# A nanobody across the helix and strand of an HMA domain

The starting design is a nanobody that sits across a helix and a neighbouring strand of its target, a bacterial HMA domain-containing protein.

Target sequence: MKNYETVLKVTGMTCAHCAAHVTEELSALAGTEKVTVDLRPEGTSSVSVISSRQPGDQELREAVAEAGSYTVTDIIR

Starting nanobody: QVQLQESGGGLVQPGGSLRLSCAASGFTISDYLMGWFRQAPGKEREFVAASDERMGTTNYADSVKGRFTISTDNAKNTVYLQMNSLNSGDTAVYYCAALAVTVGGGDTSGLDNYWGQGTQVTVSS

Structure prediction before any mutation:
Amino acid sequence: MKNYETVLKVTGMTCAHCAAHVTEELSALAGTEKVTVDLRPEGTSSVSVISSRQPGDQELREAVAEAGSYTVTDIIR
Amino acid sequence: QVQLQESGGGLVQPGGSLRLSCAASGFTISDYLMGWFRQAPGKEREFVAASDERMGTTNYADSVKGRFTISTDNAKNTVYLQMNSLNSGDTAVYYCAALAVTVGGGDTSGLDNYWGQGTQVTVSS
Repeated sequence: MKNYETVLKVTGMTCAHCAAHVTEELSALAGTEKVTVDLRPEGTSSVSVISSRQPGDQELREAVAEAGSYTVTDIIR
Repeated sequence: QVQLQESGGGLVQPGGSLRLSCAASGFTISDYLMGWFRQAPGKEREFVAASDERMGTTNYADSVKGRFTISTDNAKNTVYLQMNSLNSGDTAVYYCAALAVTVGGGDTSGLDNYWGQGTQVTVSS
């Protein structure tokens, strides 16, 4: 079965532990199979979510908000 | 086959020490952000410590700073968590994780997140 890929553009993640926390919260969403982070501390980081269902915008934004004071600037599908 | 296998957990008195080990197979630990997480009964899993040799960084949760030390042995492909001055608040199942994080446009195409099965640490008098 083909999985969905969703890329989040996120600002405010400045360290490895920030990325670890975001990874944990996104991985807890139902259907998530893989989360990868390209961390850009001084700019916009890219977070890729591979999942068995397409996550909604609100649940993605809420998961990132649970990890900390980060801003999702774009969601690319 | 990728595996992370934690060991070194057990029962320890308050003020005591334990060293957890996480032996990795199927990937090279220096390519990942290696981390320790813990989950106490009835609570959500929380971050403990992380090490990334690519970035040359270590990070700790505030609750363990100065007491816990994360380290690696690349020859054994193993990550350690030295836990000193243990107290009852440290009782939890500790999980080792390899996280698919790169910095500055690194290639994530070969990376995935991996989690161990957990090892129990119990601090009681």

The nanobody's CDR3 loop runs beside the strand, with Ala100, Thr102 and Gly104 forming backbone hydrogen bonds along target Val37 and Leu39. Leu33, Phe37, Phe47 and Leu99 cover the helix, where Arg45 forms a salt bridge with target Glu24.

Numbering is sequential along each chain rather than by an antibody scheme, and residues belong to the nanobody unless marked as the target's. All structures and binding changes here are computed, not measured. Each mutant is compared with the parent sequence, the best design so far, which stays the same unless replacements are carried forward.

## The strand edge and the start of the helix

Q: Ala100 lies against target Thr36, and Asn113 hydrogen-bonds to the backbone of target Val35. What do Ala100 to Leu and Asn113 to Ile do?

A: They are predicted to be severely damaging, and no reliable pose emerges. Leucine may crowd the strand, while isoleucine's side chain cannot hydrogen-bond.

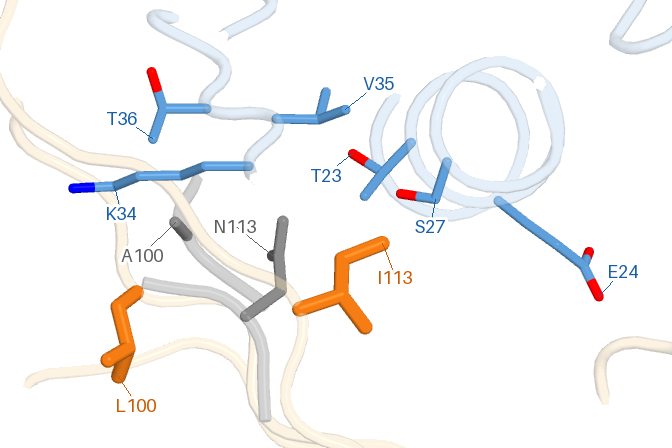
Ala100 to Leu and Asn113 to Ile on the parent's pose near target Val35 and Thr36, with old side chains gray, new ones orange and target residues blue. Dashes in these pictures mark polar contacts in a single prediction; only those that persist from model to model count as bonds in the text.

Q: Leu33, in CDR1, rests on target Ala16. What about Leu33 to Pro?

A: This replacement alone is predicted to be highly damaging. The binder's placement becomes uncertain, perhaps because proline shortens the hydrophobic contact or distorts the backbone.

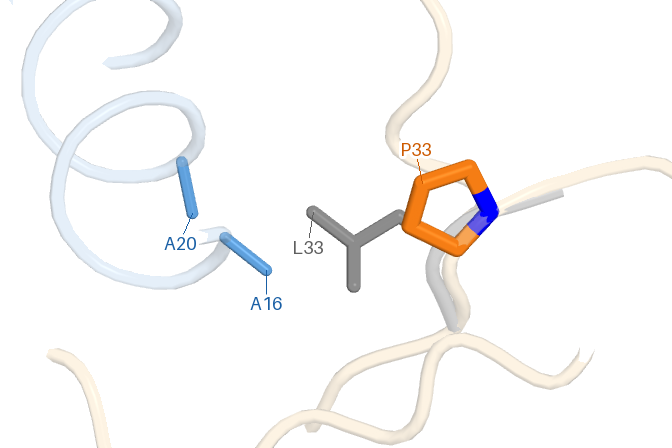
Leu33 to Pro, overlaid on the parent's pose beside target Ala16 and Ala20.

Q: Met55 in CDR2 grazes target Ala16, Val103 contacts target Leu39 and Pro41, and Leu111's backbone bonds to target Lys34. How do Met55 to Gly, Val103 to Ile and Leu111 to Glu fare?

A: The mutant is predicted to be damaging. Without a dependable pose, the contacts cannot explain why.

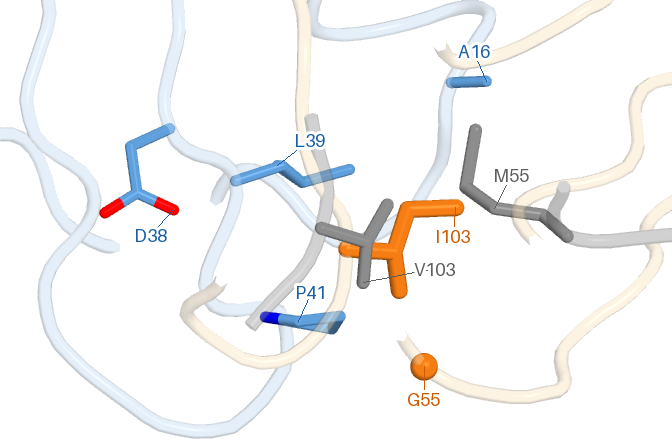
Val103 to Ile and Met55 to Gly, with target Ala16, Leu39 and Pro41.

## CDR3 along the strand

Q: Ala100 pairs with target Val37, Gly105's backbone bonds to target Asp38, and Ser109 brushes target Lys34. What follows Ala100 to Tyr, Gly105 to Pro and Ser109 to Thr?

A: A damaging effect is predicted, with the pose unresolved. Tyrosine may be too bulky, and proline may restrict the glycine-rich turn.

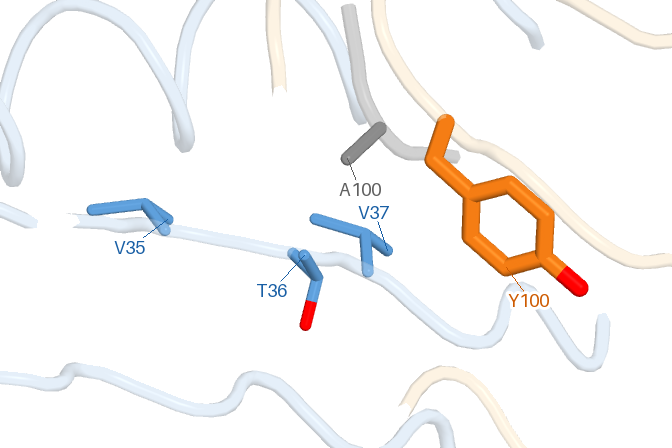
Ala100 to Tyr beside target Val35, Thr36 and Val37.

Q: Gly106 skims target Asp38, Thr108 meets target Thr36, and Leu111 bonds to target Lys34. What about Gly106 to Arg, Thr108 to Tyr and Leu111 to Trp?

A: Together they are predicted to be damaging. No clear arrangement appears; the loop may struggle to accommodate so much added bulk.

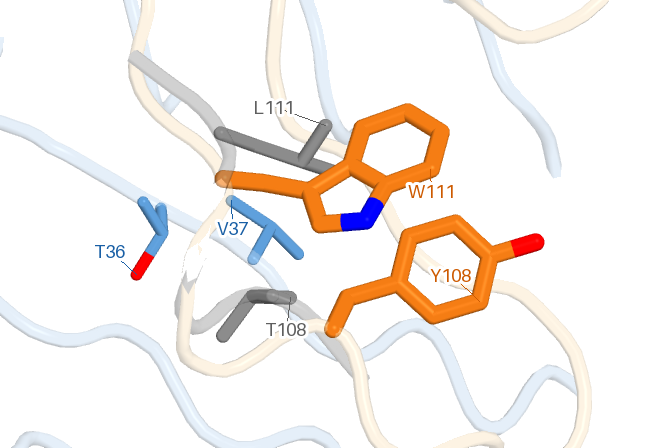
Thr108 to Tyr and Leu111 to Trp near target Thr36 and Val37.

Q: Asp112 sits against target Lys34. What does Asp112 to Gln do?

A: It is predicted to be tolerated, with essentially no change, and is not kept. Glutamine only grazes the lysine, suggesting that the aspartate's contact contributes little.

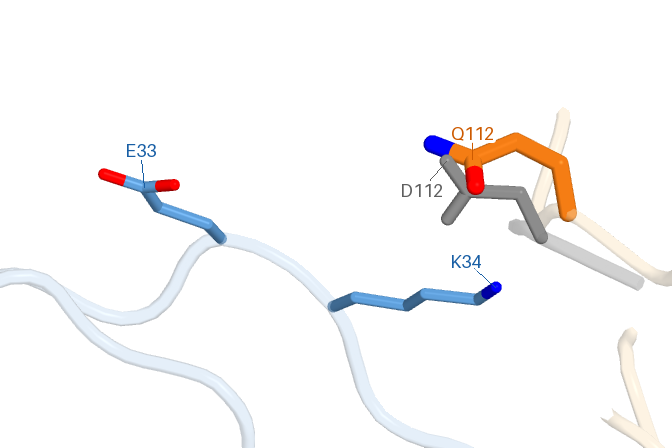
Asp112 to Gln beside target Glu33 and Lys34.

Q: Leu99 covers target Ala20, while Ala100 and Gly105 bond to target Val37 and Asp38. How do Leu99 to Asn, Ala100 to Trp and Gly105 to Asp fare?

A: The prediction is strongly damaging, with no trustworthy pose. Lost hydrophobic contact, crowding at the strand and repulsion from target Asp38 could all contribute.

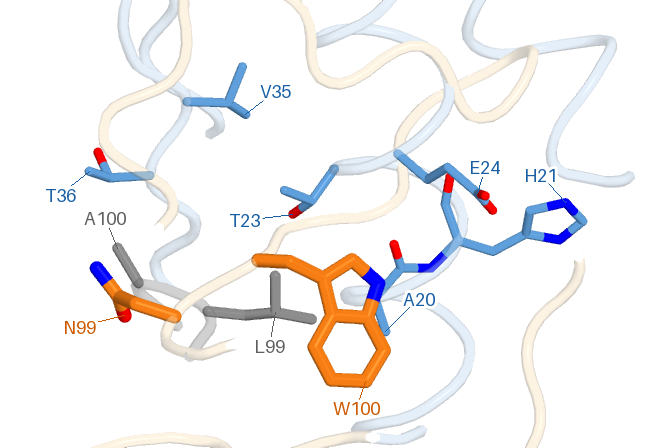
Ala100 to Trp and Leu99 to Asn on the parent's pose, near target Ala20 and Thr36.

Q: Gly105 bonds to target Asp38, Gly106 brushes it, and Asn113 bonds to target Val35. What comes of Gly105 to Ser, Gly106 to Asp and Asn113 to Phe?

A: This set is predicted to be very damaging, and its contacts are uncertain. Phenylalanine cannot keep asparagine's hydrogen bond, and the new aspartate may repel the target's.

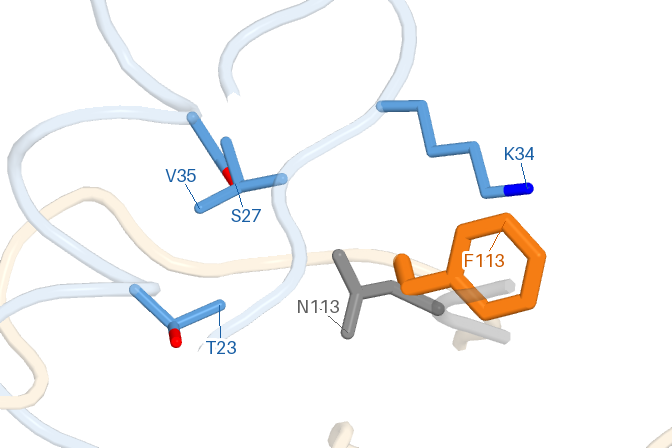
Asn113 to Phe, overlaid on the parent's pose near target Ser27 and Val35.

Q: Gly104 pairs with the backbone of target Leu39, and Asp112 touches target Lys34. What about Gly104 to Pro with Asp112 to Gly?

A: The pair is predicted to be damaging and cannot be placed reliably. Proline lacks an amide hydrogen and constrains the backbone, which may upset the pairing.

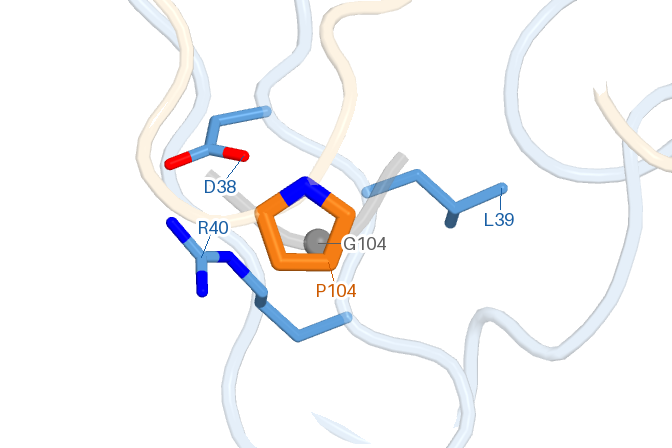
Gly104 to Pro beside target Asp38, Leu39 and Arg40.

Q: Leu99 contacts target Ala20, Ala100 target Thr36, and Val101 target Ala19 and Val37. What happens with Leu99 to Tyr, Ala100 to Pro and Val101 to Ser?

A: The computed effect is damaging, leaving the pose in doubt. Proline probably interrupts strand pairing, and polar serine may suit the hydrophobic patch poorly.

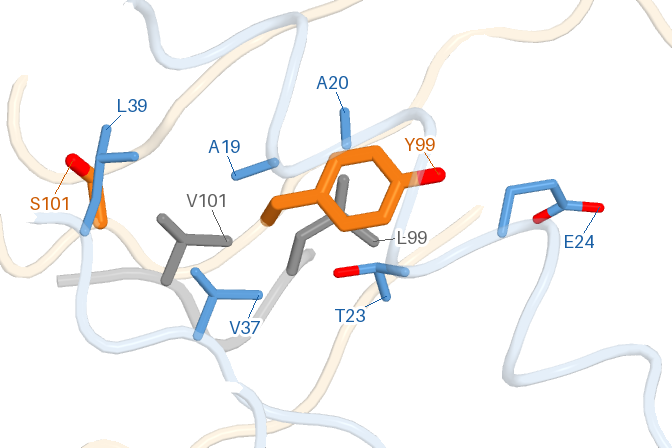
Leu99 to Tyr and Val101 to Ser, with target Ala19, Ala20 and Val37.

Q: Gly104, Leu111 and Asn113 hydrogen-bond to target Leu39, Lys34 and Val35, respectively. How do Gly104 to Tyr, Leu111 to Gln and Asn113 to Gln fare?

A: They are predicted to be damaging, with no settled pose. The longer side chain at 113 might misplace its hydrogen bond, though no replacement can be singled out.

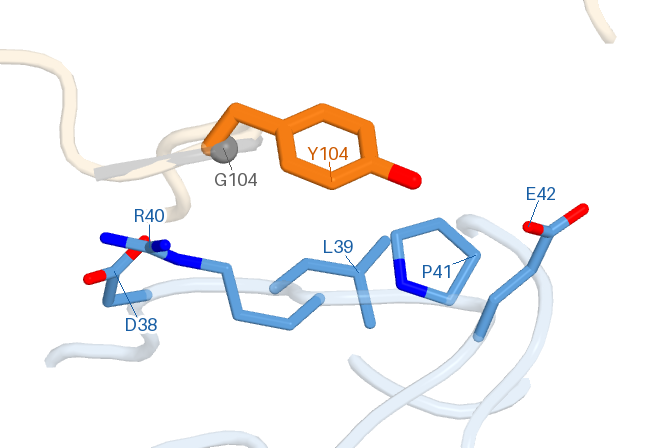
Gly104 to Tyr near target Leu39, Arg40 and Pro41.

## Around target Ala16, Leu39 and Pro41

Q: Met55 makes only glancing contact with target Ala16. What does Met55 to Leu do?

A: The replacement is predicted to be neutral, so the parent sequence stays. Leucine settles against target Ala16, but that closer contact apparently adds little.

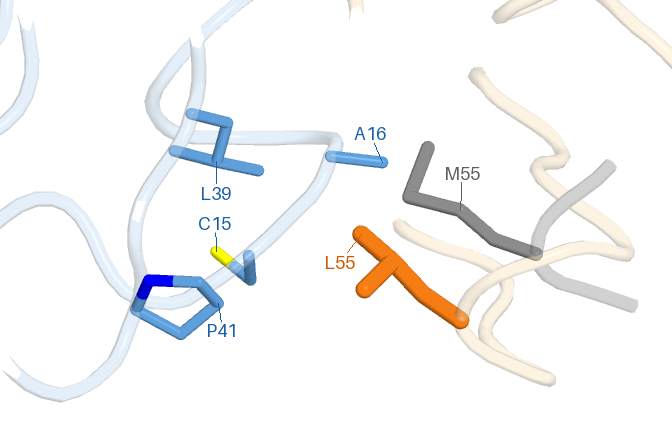
Met55 to Leu beside target Cys15, Ala16 and Pro41.

Q: Leu33 touches target Ala16, Val101 target Ala19 and Val37, and Thr108 target Thr36. What about Leu33 to Ile, Val101 to Ile and Thr108 to Arg?

A: The combination is predicted to be damaging, and its placement is unclear. The hydrophobic contacts may be sensitive to shape, or arginine may fit poorly.

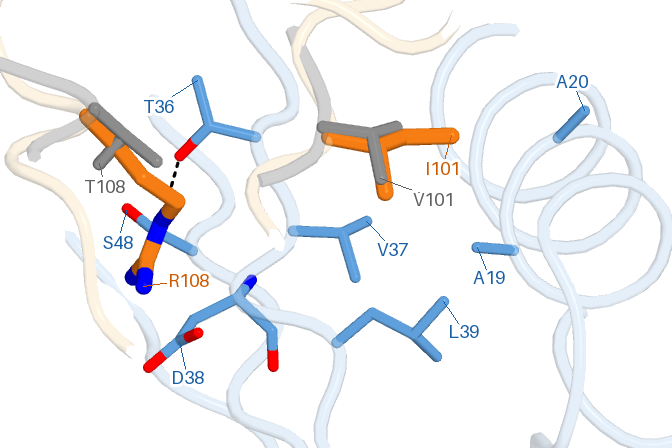
Val101 to Ile and Thr108 to Arg near target Ala19, Thr36 and Val37.

Q: Gly104 bonds backbone to backbone with target Leu39. What follows Gly104 to Asn?

A: It is predicted to be advantageous and is carried forward. Asn104 keeps the same bond, so the contacts do not explain the gain. Asparagine can adopt turn conformations typical of glycine while being less flexible, which might steady the loop.

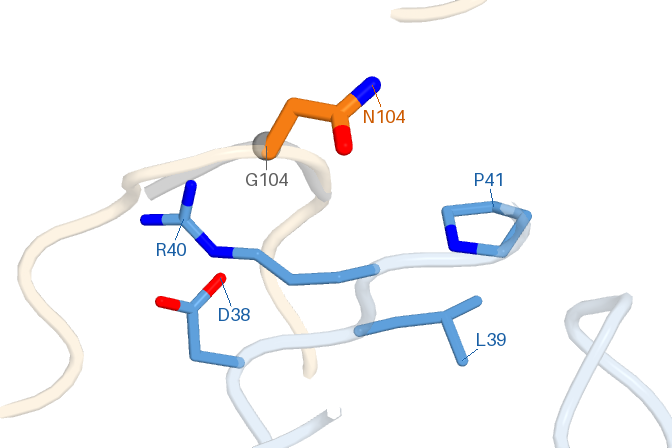
Gly104 to Asn beside target Asp38, Leu39 and Arg40.

Q: Leu33 leans on target Ala16, and Gly106 skims target Asp38. How do Leu33 to Tyr and Gly106 to Trp fare?

A: Against the new parent sequence, they are predicted to be severely damaging. No convincing pose forms; the rings may crowd the helix or strain the turn.

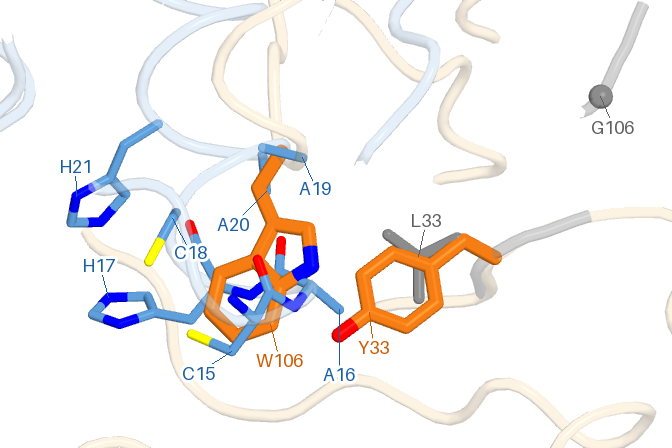
Leu33 to Tyr and Gly106 to Trp on the parent's pose, with target Ala16, His17 and Ala20.

Q: In the parent sequence's CDR2, Asp52 has no consistent target contact, and Asn59 brushes target Cys15 and Ala16. What do Asp52 to Phe and Asn59 to Asp do?

A: An advantageous effect is predicted, and both join the parent sequence. Phe52 covers target Ala16, while Asp59 lies against target His17 and hydrogen-bonds to its backbone. Elsewhere, Leu99 gains contact with target Thr23, and Val103 leaves target Pro41.

Either replacement could be responsible: phenylalanine can bury nonpolar surface, and aspartate suits the free backbone amides at the start of a helix.

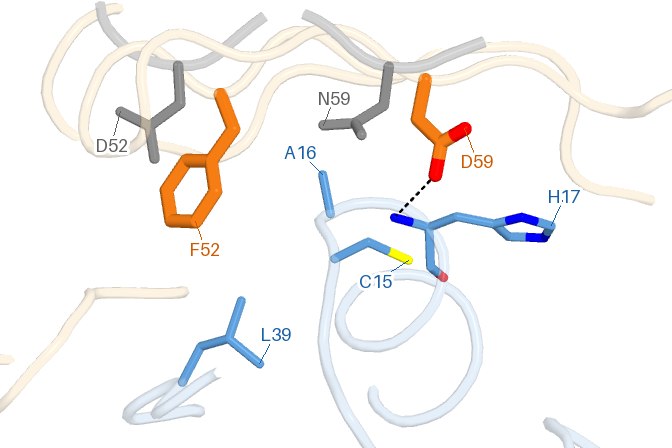
Asn59 to Asp and Asp52 to Phe, with target Ala16, His17 and Leu39.

Q: Val103 now only grazes target Asp38 and Leu39, Thr108 meets target Thr36, and Asp112 touches target Lys34. What about Val103 to Phe, Thr108 to Ile and Asp112 to Glu?

A: This mutant is predicted to be advantageous, and all three replacements are kept. Phe103 rests on target Pro41, Ile108 stays against target Thr36, and Glu112 forms a salt bridge with target Lys34. Phe52 also reaches target Leu39, and Thr102 contacts target Asp38.

Aromatic rings stack well on proline, and glutamate's extra length probably helps it reach the lysine, but the individual contributions are unknown.

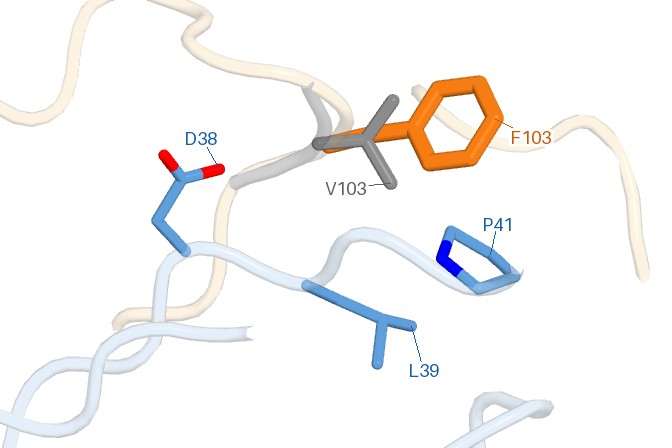
Val103 to Phe beside target Asp38, Leu39 and Pro41.

## The interface as a whole

The best design combines Asp52 to Phe, Asn59 to Asp, Val103 to Phe, Gly104 to Asn, Thr108 to Ile and Asp112 to Glu. Together these are predicted to be strongly advantageous over the start, although confidence in the modelled interface is only moderate.

Final nanobody: QVQLQESGGGLVQPGGSLRLSCAASGFTISDYLMGWFRQAPGKEREFVAASFERMGTTDYADSVKGRFTISTDNAKNTVYLQMNSLNSGDTAVYYCAALAVTFNGGDISGLENYWGQGTQVTVSS

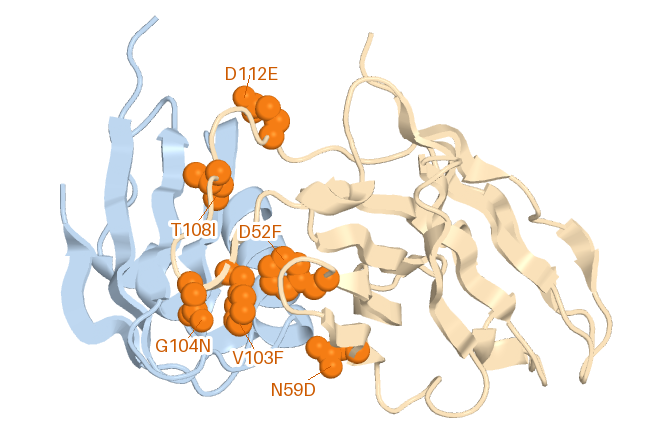
The final complex, with the target pale blue, the binder pale orange and side chains that differ from the start as orange spheres.

The predictions favor a binder whose CDR3 backbone pairs with target Val37 and Leu39 through positions 100, 102 and 104. Asparagine at 104 is the only gain shown in isolation. The favored loop keeps small Ala100 and Gly105, hydrophobic Leu99 and Val101, and hydrogen-bonding Asn113. As a group, an aromatic at 103, isoleucine at 108 and glutamate at 112 suit target Pro41, Thr36 and Lys34.

On the helix, the favored design retains hydrophobic Leu33, Phe37 and Phe47, plus Arg45 opposite target Glu24. It adds an aromatic at 52 together with aspartate at 59, which bonds to the backbone of target Ala16 and His17.

The clearest thing to avoid is proline at 33. The predictions also disfavor bulk at 100, prolines along the paired stretch of CDR3, and replacing Gly105, Gly106, Leu111 or Asn113, though those warnings rest on mutants carrying several replacements at once.